The binder covered a patch of self-protective colicin-like immunity, a protein from Burkholderiaceae, where helices and loops presented aromatic and other nonpolar side chains among several acidic ones. The binder was an 88-residue minibinder. All structures here were modelled, and every effect on binding is a prediction drawn from them rather than a measurement.

Target sequence, possibly a single domain of the protein: MKDSEIDYVLVKEKLLSVLDRYKDVLDGETLDSVEHFIAHDEYEMAYEGLFIELMKIHFNPSDIDMNVYLKIGEILNLDKESIFDSEFWVHLTEYVKGVYNV

Starting binder: NKEIESIKKRIEELEEEIEEVKNEIKDPKEKKREIRKLIRKVAKILYDLRKLLEEADDEDVDEILELLKIAKELGDIAFDILDEQQDV

Predicted complex (target, then binder):
Amino acid sequence: MKDSEIDYVLVKEKLLSVLDRYKDVLDGETLDSVEHFIAHDEYEMAYEGLFIELMKIHFNPSDIDMNVYLKIGEILNLDKESIFDSEFWVHLTEYVKGVYNV
Amino acid sequence: NKEIESIKKRIEELEEEIEEVKNEIKDPKEKKREIRKLIRKVAKILYDLRKLLEEADDEDVDEILELLKIAKELGDIAFDILDEQQDV
Repeated sequence: MKDSEIDYVLVKEKLLSVLDRYKDVLDGETLDSVEHFIAHDEYEMAYEGLFIELMKIHFNPSDIDMNVYLKIGEILNLDKESIFDSEFWVHLTEYVKGVYNV
Repeated sequence: NKEIESIKKRIEELEEEIEEVKNEIKDPKEKKREIRKLIRKVAKILYDLRKLLEEADDEDVDEILELLKIAKELGDIAFDILDEQQDV
């Protein structure tokens, strides 16, 4: 089944890596919320919430391996169904593309 | 404000759904699955309220802040229910 094929250890490790990298620039409420979602195995909310806030602070997607993170987003089915922003995947992919194509 | 009234209705419905899951679902796996769905709805309400607050007129700010407080309390309740199932 879908859940048995997902490597949640890898997903958790990659989300914690981004969270740690941007901990000094993300606000405390964002850090607390994302950490709380991860602690409760809510990786979809953690991912979407984290990248929404990263885009708001204008993070440079070249600073991390976005190919890996986009694959994780697809693994989490966020390319087809989002939780917070109905256009999340479009916004994220255009954000990553726009930085390279501007 | 129509957006505020819509959110109030969603909060009221969610309060009822959380109470139903707490009291009427006895199977821990089923209760855990159902409460996770409600946690996501609470998180969505909080997200919508924060966006509304960013654009709010001064006359609406206090009401939006009160709704944020209520939704956060619902989230706390829902996570407590989730945690009770994980320990059992």

The binder's second helix ran past target residues E29, E42, M45, I52, K56 and F84, while its third helix lay against the target's H36, F37 and H40. Each step applied several binder edits to the incumbent, the best design up to that point, and was judged against it. The starting binder was the first incumbent.

## Step 1

R40E + K44G + L82F was predicted to weaken binding greatly. Binder R40 had formed salt bridges with target E42 and E44 and rested on M45, so glutamate brought like charges together. Glycine removed the side chain that had lain on target F84, and phenylalanine added bulk beside target H40. The variant had no reliable placement, and the incumbent stayed.

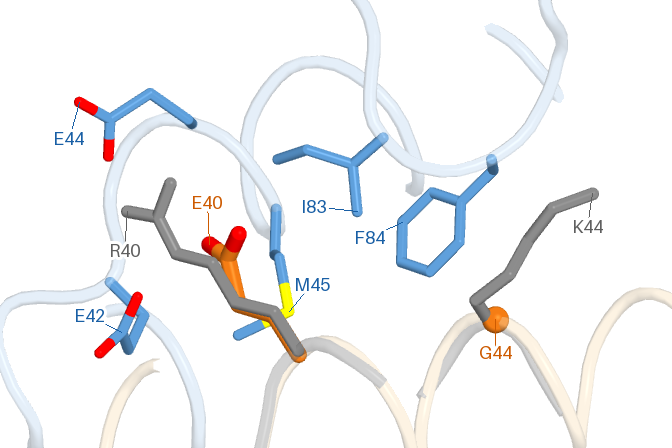
R40E and K44G near target E42, E44, M45, I83 and F84, with old side chains gray, new ones orange and target residues blue. Dashes in these pictures mark polar contacts in a single prediction; the text counts only contacts that most of the models share.

## Step 2

With K44F + E54W + F79Q, predicted binding was much weaker. Binder F79 had nestled against target H36, F37 and H40, rings that a polar glutamine would probably cover poorly. Tryptophan could not keep binder E54's salt bridge to target K56, nor could phenylalanine offer K44's side-chain hydrogen bonding. No convincing complex emerged to separate these effects.

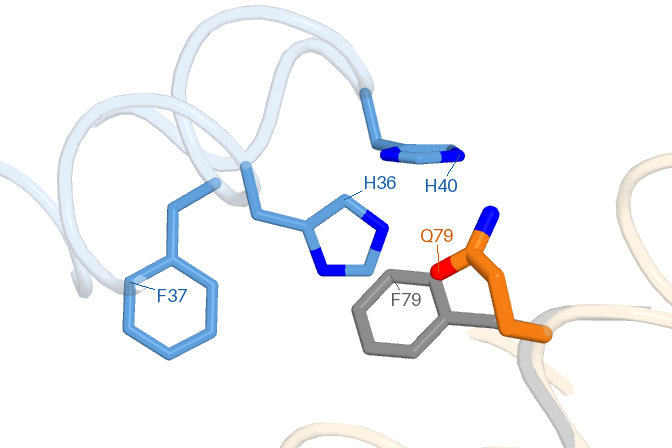
F79Q beside target H36, F37 and H40.

## Step 3

The modelled interface deteriorated sharply under A43D + R50F + D83A, leaving the binder's position uncertain. Binder A43 had sat against target F84, where a carboxylate would likely be costly to bury. The other edits removed the groups behind binder R50's salt bridge to target E29 and binder D83's hydrogen bond to target H40.

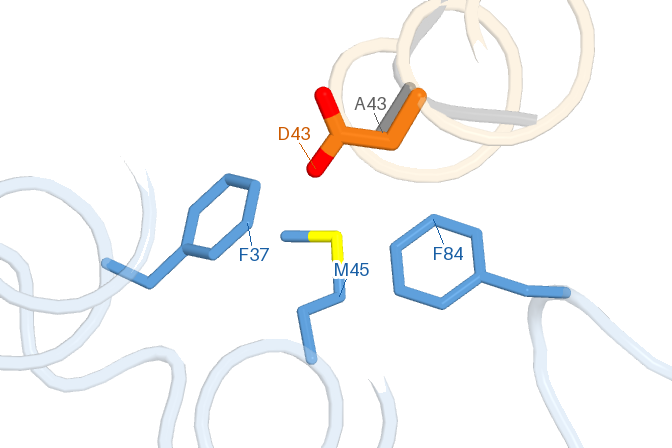
A43D among target F37, M45 and F84.

## Step 4

R40Q + A43D + E54D + Q86A was predicted to bind far more weakly. Aspartate again faced target F84, now with a neutral binder residue 40 near target E42 and E44. E54D kept its charge but shortened the reach toward target K56, while binder Q86 had held no lasting contact. The new contacts could not be modelled with confidence.

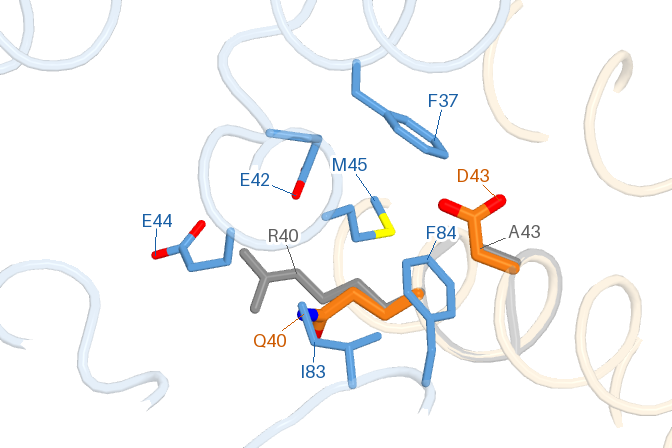
A43D and R40Q with target F37, E42, E44, M45, I83 and F84.

## Step 5

Predicted binding was far weaker for R36P + F79Y + L82N, which found no dependable pose. Binder R36 had hydrogen-bonded to the backbone of target H40 and paired with target E42. Proline could do neither and may have distorted the helix. The other edits added polarity where binder F79 and L82 had both leaned on target H40.

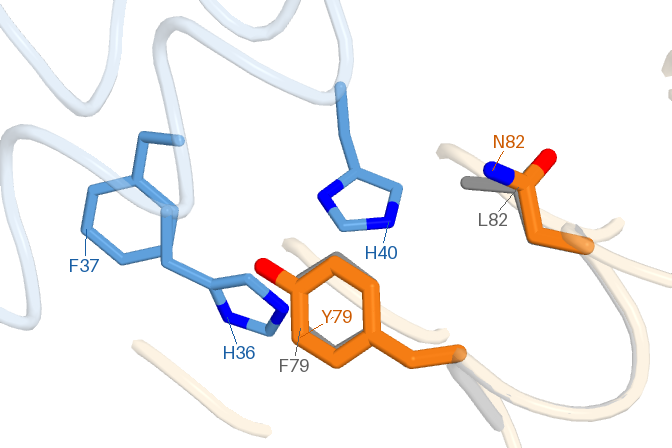
F79Y and L82N next to target H36, F37 and H40.

## Step 6

R50H + F79Y + D83Y + Q86Y made the modelled interface much worse. Histidine, shorter and mostly neutral, was an unlikely substitute in binder R50's salt bridge with target E29. Tyrosines at binder positions 79 and 83 may have crowded target H40, which both original residues had touched. Without a trustworthy pose, that remained conjecture.

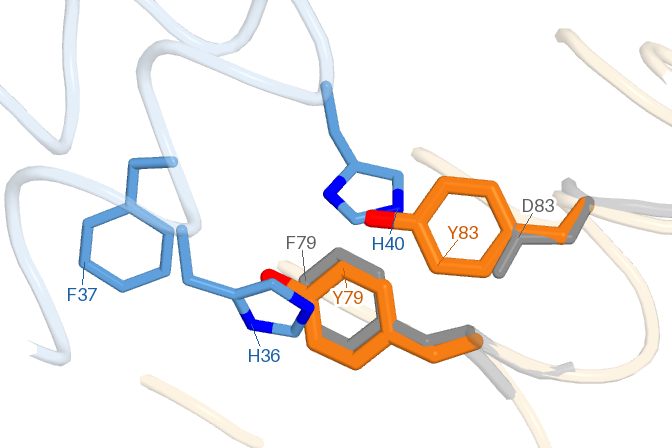
F79Y and D83Y by target H36, F37 and H40.

## Step 7

A43N + K44R + Y47W + L82F was predicted to weaken binding by a wide margin. The binder shifted on the target. Its N43 met target F37 and M45 instead of F84, its R44 hydrogen-bonded to the backbone of target I83 instead of F84, and its W47 added target G49 to the I52 and F84 that tyrosine had covered. Binder R36, L46 and R50 also picked up contacts with target D41, H36 and T30, respectively.

The third helix, however, lost much of its hold. Binder F79 left target H36 and F37, and binder positions 82 and 83 lost their contacts with target H40. The larger side chains may have displaced the binder, and the new contacts apparently did not compensate.

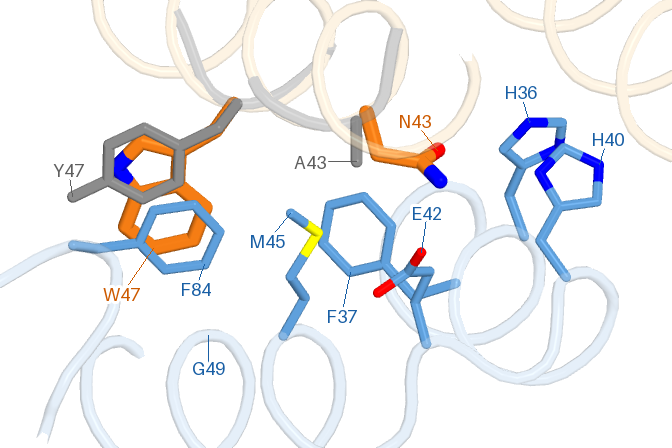
Y47W and A43N with target F37, M45, G49 and F84, the old binder laid onto the new pose.

## Step 8

The I39Y + Y47R + F79M variant was predicted to bind much more weakly, with no settled position on the target. Binder Y47 had covered target I52 and F84, and binder F79 the rings around target F37. Flexible chains, one of them charged, probably matched those surfaces less well. Binder I39 had only grazed target M45.

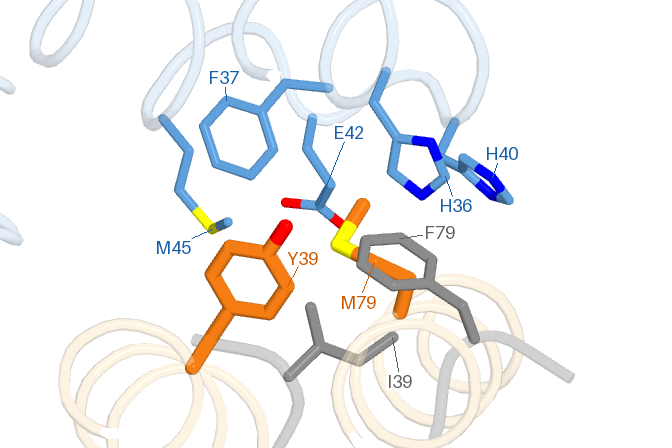
F79M and I39Y near target H36, F37, H40, E42 and M45.

## Step 9

Under R36N + I39R + K44W + E54W, the modelled interface deteriorated badly and no clear pose survived. The edits removed the charges that had paired binder R36 with target E42 and binder E54 with target K56. Tryptophan may also have been too bulky where binder K44 had hydrogen-bonded to the backbone of target F84.

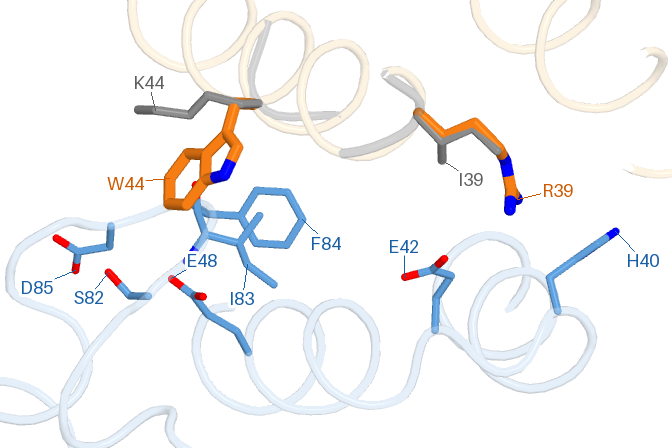
K44W and I39R with target H40, E42, I83, F84 and D85.

## Step 10

R36A + R40F + R50L + F79A left predicted binding far weaker. The binder lost the arginines that had paired with target E42, E44 and E29, along with the ring that had rested on target H36, F37 and H40. With so much removed and the pose unresolved, no single edit could be blamed.

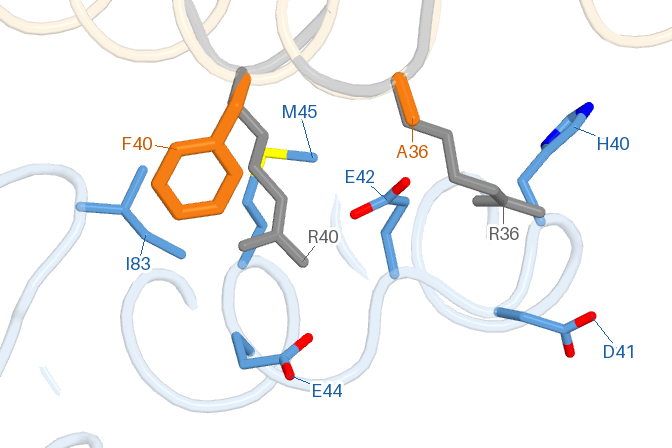
R40F and R36A around target H40, D41, E42, E44 and M45.

## Step 11

A large loss of binding was predicted for K44M + Y47L + F79Q + L82H. Methionine kept a long chain beside target F84 but lacked lysine's hydrogen-bond donor, and leucine offered target I52 and F84 less surface than tyrosine had. Binder positions 79 and 82 both turned polar against target H40. The binder could not be placed reliably.

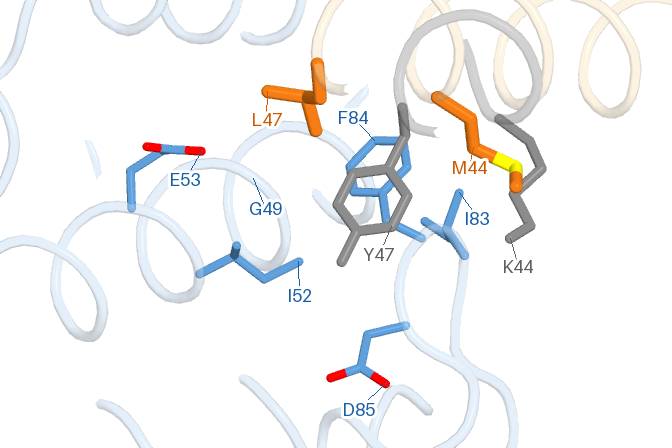
K44M and Y47L facing target I52, I83 and F84.

## Step 12

R40D + K44L + R50N + Q86H was predicted to bind far more weakly and gave no credible complex. It stripped positive charge from the binder's second helix and put aspartate near target E42 and E44, a likely source of repulsion. Leucine could not reproduce binder K44's hydrogen bond, nor asparagine binder R50's salt bridge with target E29.

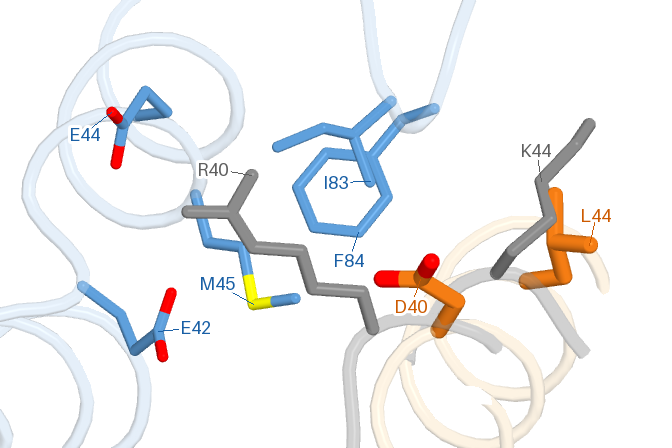
R40D and K44L alongside target E42, E44, M45, I83 and F84.

## Step 13

The modelled interface worsened greatly with I39Y + R40E + Y47F + Q86N, and the pose became uncertain. Y47F kept a ring for target I52 and F84, and binder Q86 had lacked a steady partner. The likelier culprits were the charge reversal near target E42 and E44 and the added bulk by target M45, though neither was isolated.

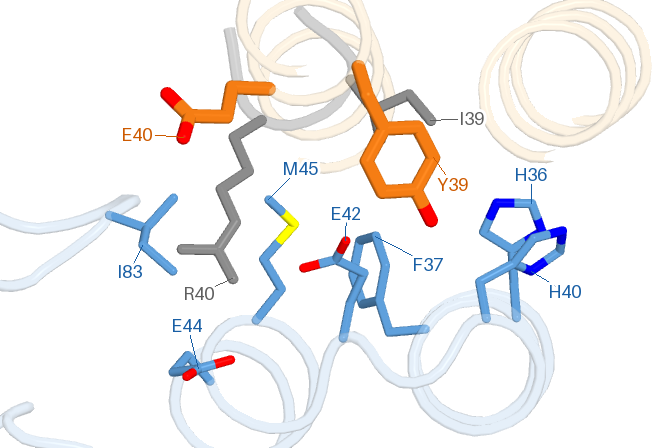
R40E and I39Y near target H40, E42, E44 and M45.

## Step 14

For A43V + R50S + E54Q + F79L, predicted binding was much weaker. Neutral residues replaced the binder's partners for target E29 and K56. Valine added a branch where alanine had fitted against target F84, and leucine offered no flat face to target H36, F37 and H40. Any of these could explain why no firm pose was found.

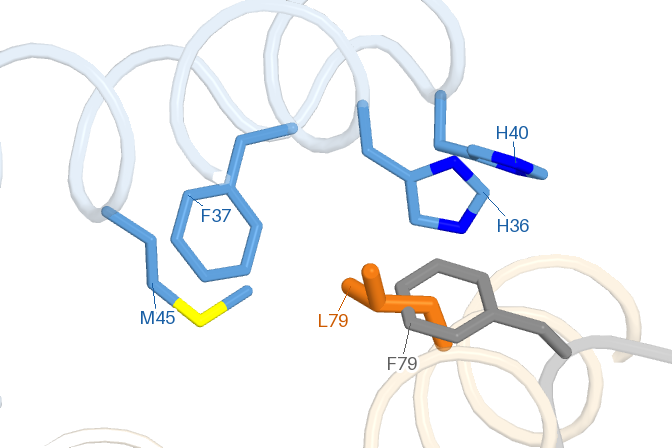
F79L with target H36, F37, H40 and M45.

## Step 15

R40Y + Y47F + E54A was predicted to weaken binding severely, again without a reliable pose. A rigid ring replaced the flexible arginine lying on target M45 near E42 and E44, and alanine gave up the salt bridge to target K56. Y47F, which removed only a hydroxyl, might have been harmless alone. The starting binder remained the incumbent.

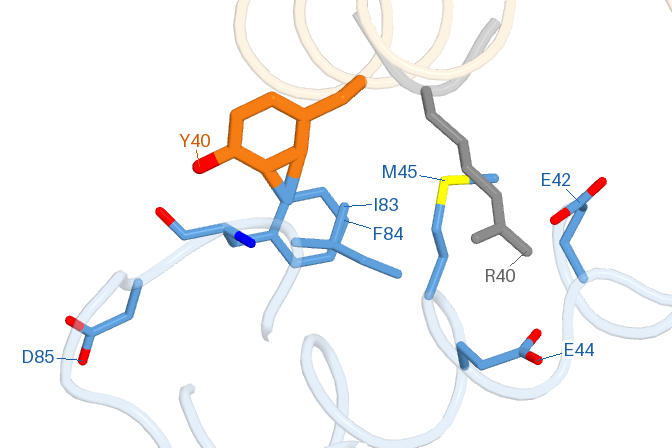
R40Y among target E42, E44, M45, I83 and F84.

## Step 16

E13K + I25V + K32E was predicted to strengthen binding, and this variant became the incumbent. The edits lay in the binder's first helix, a loop and the second helix, and none touched the target steadily before or after. The only contact change was the loss of binder R40's salt bridge to target E44, so the contacts did not explain the gain.

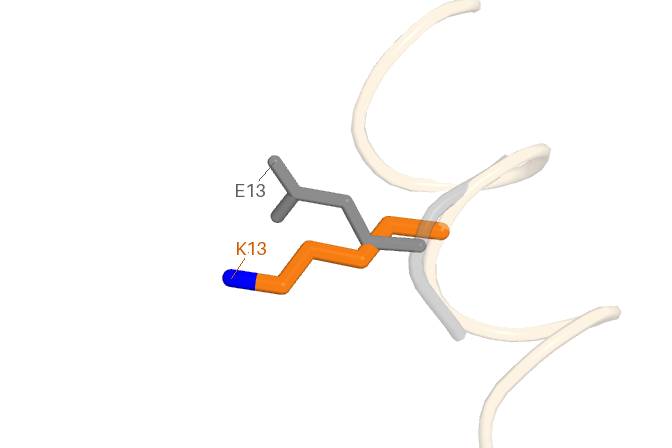
E13K, with no target residue close enough to be drawn.

## Step 17

With K8R + K37V + K44Q + L46I, predicted binding was stronger, and these edits were carried forward too. Binder K44 had hydrogen-bonded to the backbone of target F84. Q44 bonded to the backbone of target I83 instead and lay against both I83 and F84. Binder R40 gave up its salt bridge with target E42 and settled on I83, while binder R50 gained a salt bridge with target D27.

Glutamine may have suited this loop by combining a hydrogen-bond donor with a modest, unbranched chain. The other edited residues made no steady target contact, but indirect effects were possible, so the credit belonged to the set.

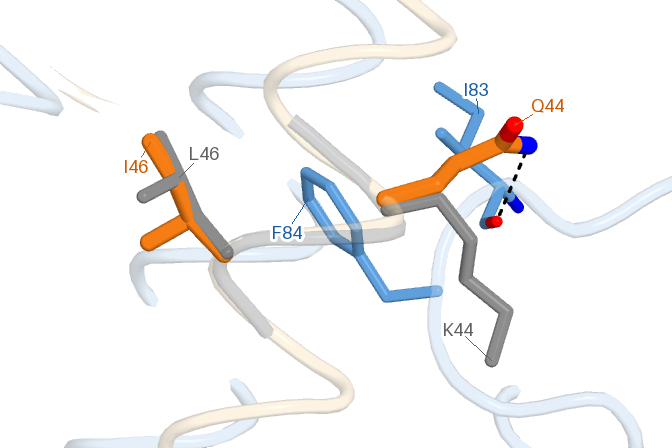
K44Q and L46I with target I83 and F84.

## Step 18

I39M + R50M + E54T was predicted to bind much more weakly than the new incumbent. Binder R50 had been paired with target D27 and binder E54 with target K56, and neither replacement carried a charge. Since binder I39 had only brushed target M45, the lost salt bridges were the more plausible reason that no dependable pose remained.

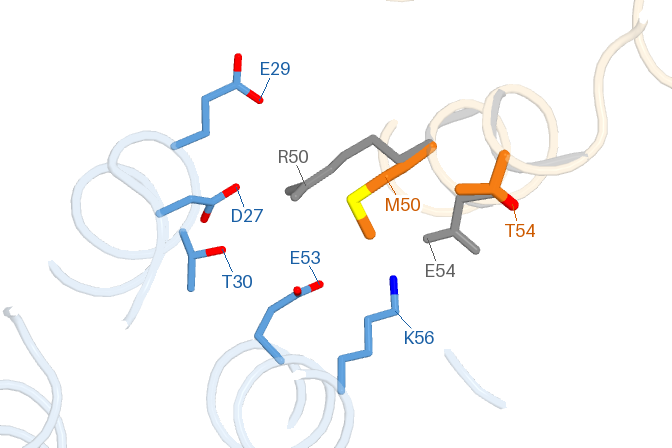
R50M and E54T near target D27, E29, T30, E53 and K56.

## Step 19

The modelled interface deteriorated steeply with A43V + R50M + F79I, and the incumbent was kept. Binder A43 had by then been touching both target F37 and F84, probably leaving little room for valine. Methionine could not pair with target D27, and isoleucine removed the ring facing target H36, F37 and H40. The variant's placement was unresolved.

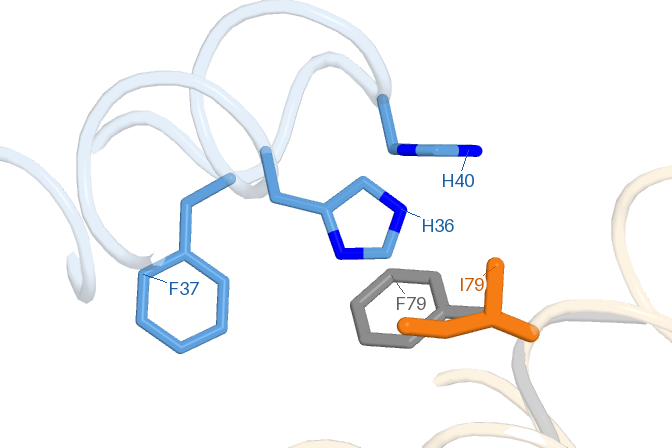
F79I against target H36, F37 and H40.

## What the target wanted

The best design was the incumbent from step 17, carrying K8R + E13K + I25V + K32E + K37V + K44Q + L46I. It had a confidently modelled interface and was predicted to bind far more tightly than the start.

Final binder: NKEIESIRKRIEKLEEEIEEVKNEVKDPKEKEREIRVLIRKVAQIIYDLRKLLEEADDEDVDEILELLKIAKELGDIAFDILDEQQDV

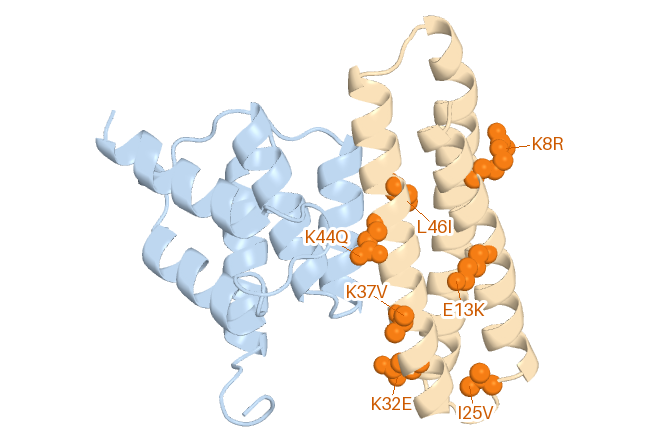
The final complex, with the target pale blue, the binder pale orange and side chains that differ from the start as orange spheres.

Because edits always came in groups, the preferences at single positions were inferences. On the binder's third helix, the predictions favored phenylalanine at 79 against target H36, F37 and H40, with leucine at 82 and a hydrogen-bonding aspartate at 83 also engaging H40. On the second helix, they favored a small alanine at 43 against target F37 and F84, glutamine at 44 for the I83–F84 loop, and tyrosine at 47 over I52 and F84.

Around this core, the predictions favored complementary charges: binder R36 with target E42, binder R50 with target D27, binder E54 with target K56, and binder K72 with target E29. Binder R40 ended up resting on target M45 and I83, so its long chain may have mattered more than its original salt bridges.

The predictions disfavored combinations that put acids at binder positions 40 or 43, enlarged A43, replaced F79 or Y47, or removed the charges at 36, 50 and 54. Both predicted gains left those residues in place and came from sets of edits lying mostly or wholly outside the contact surface.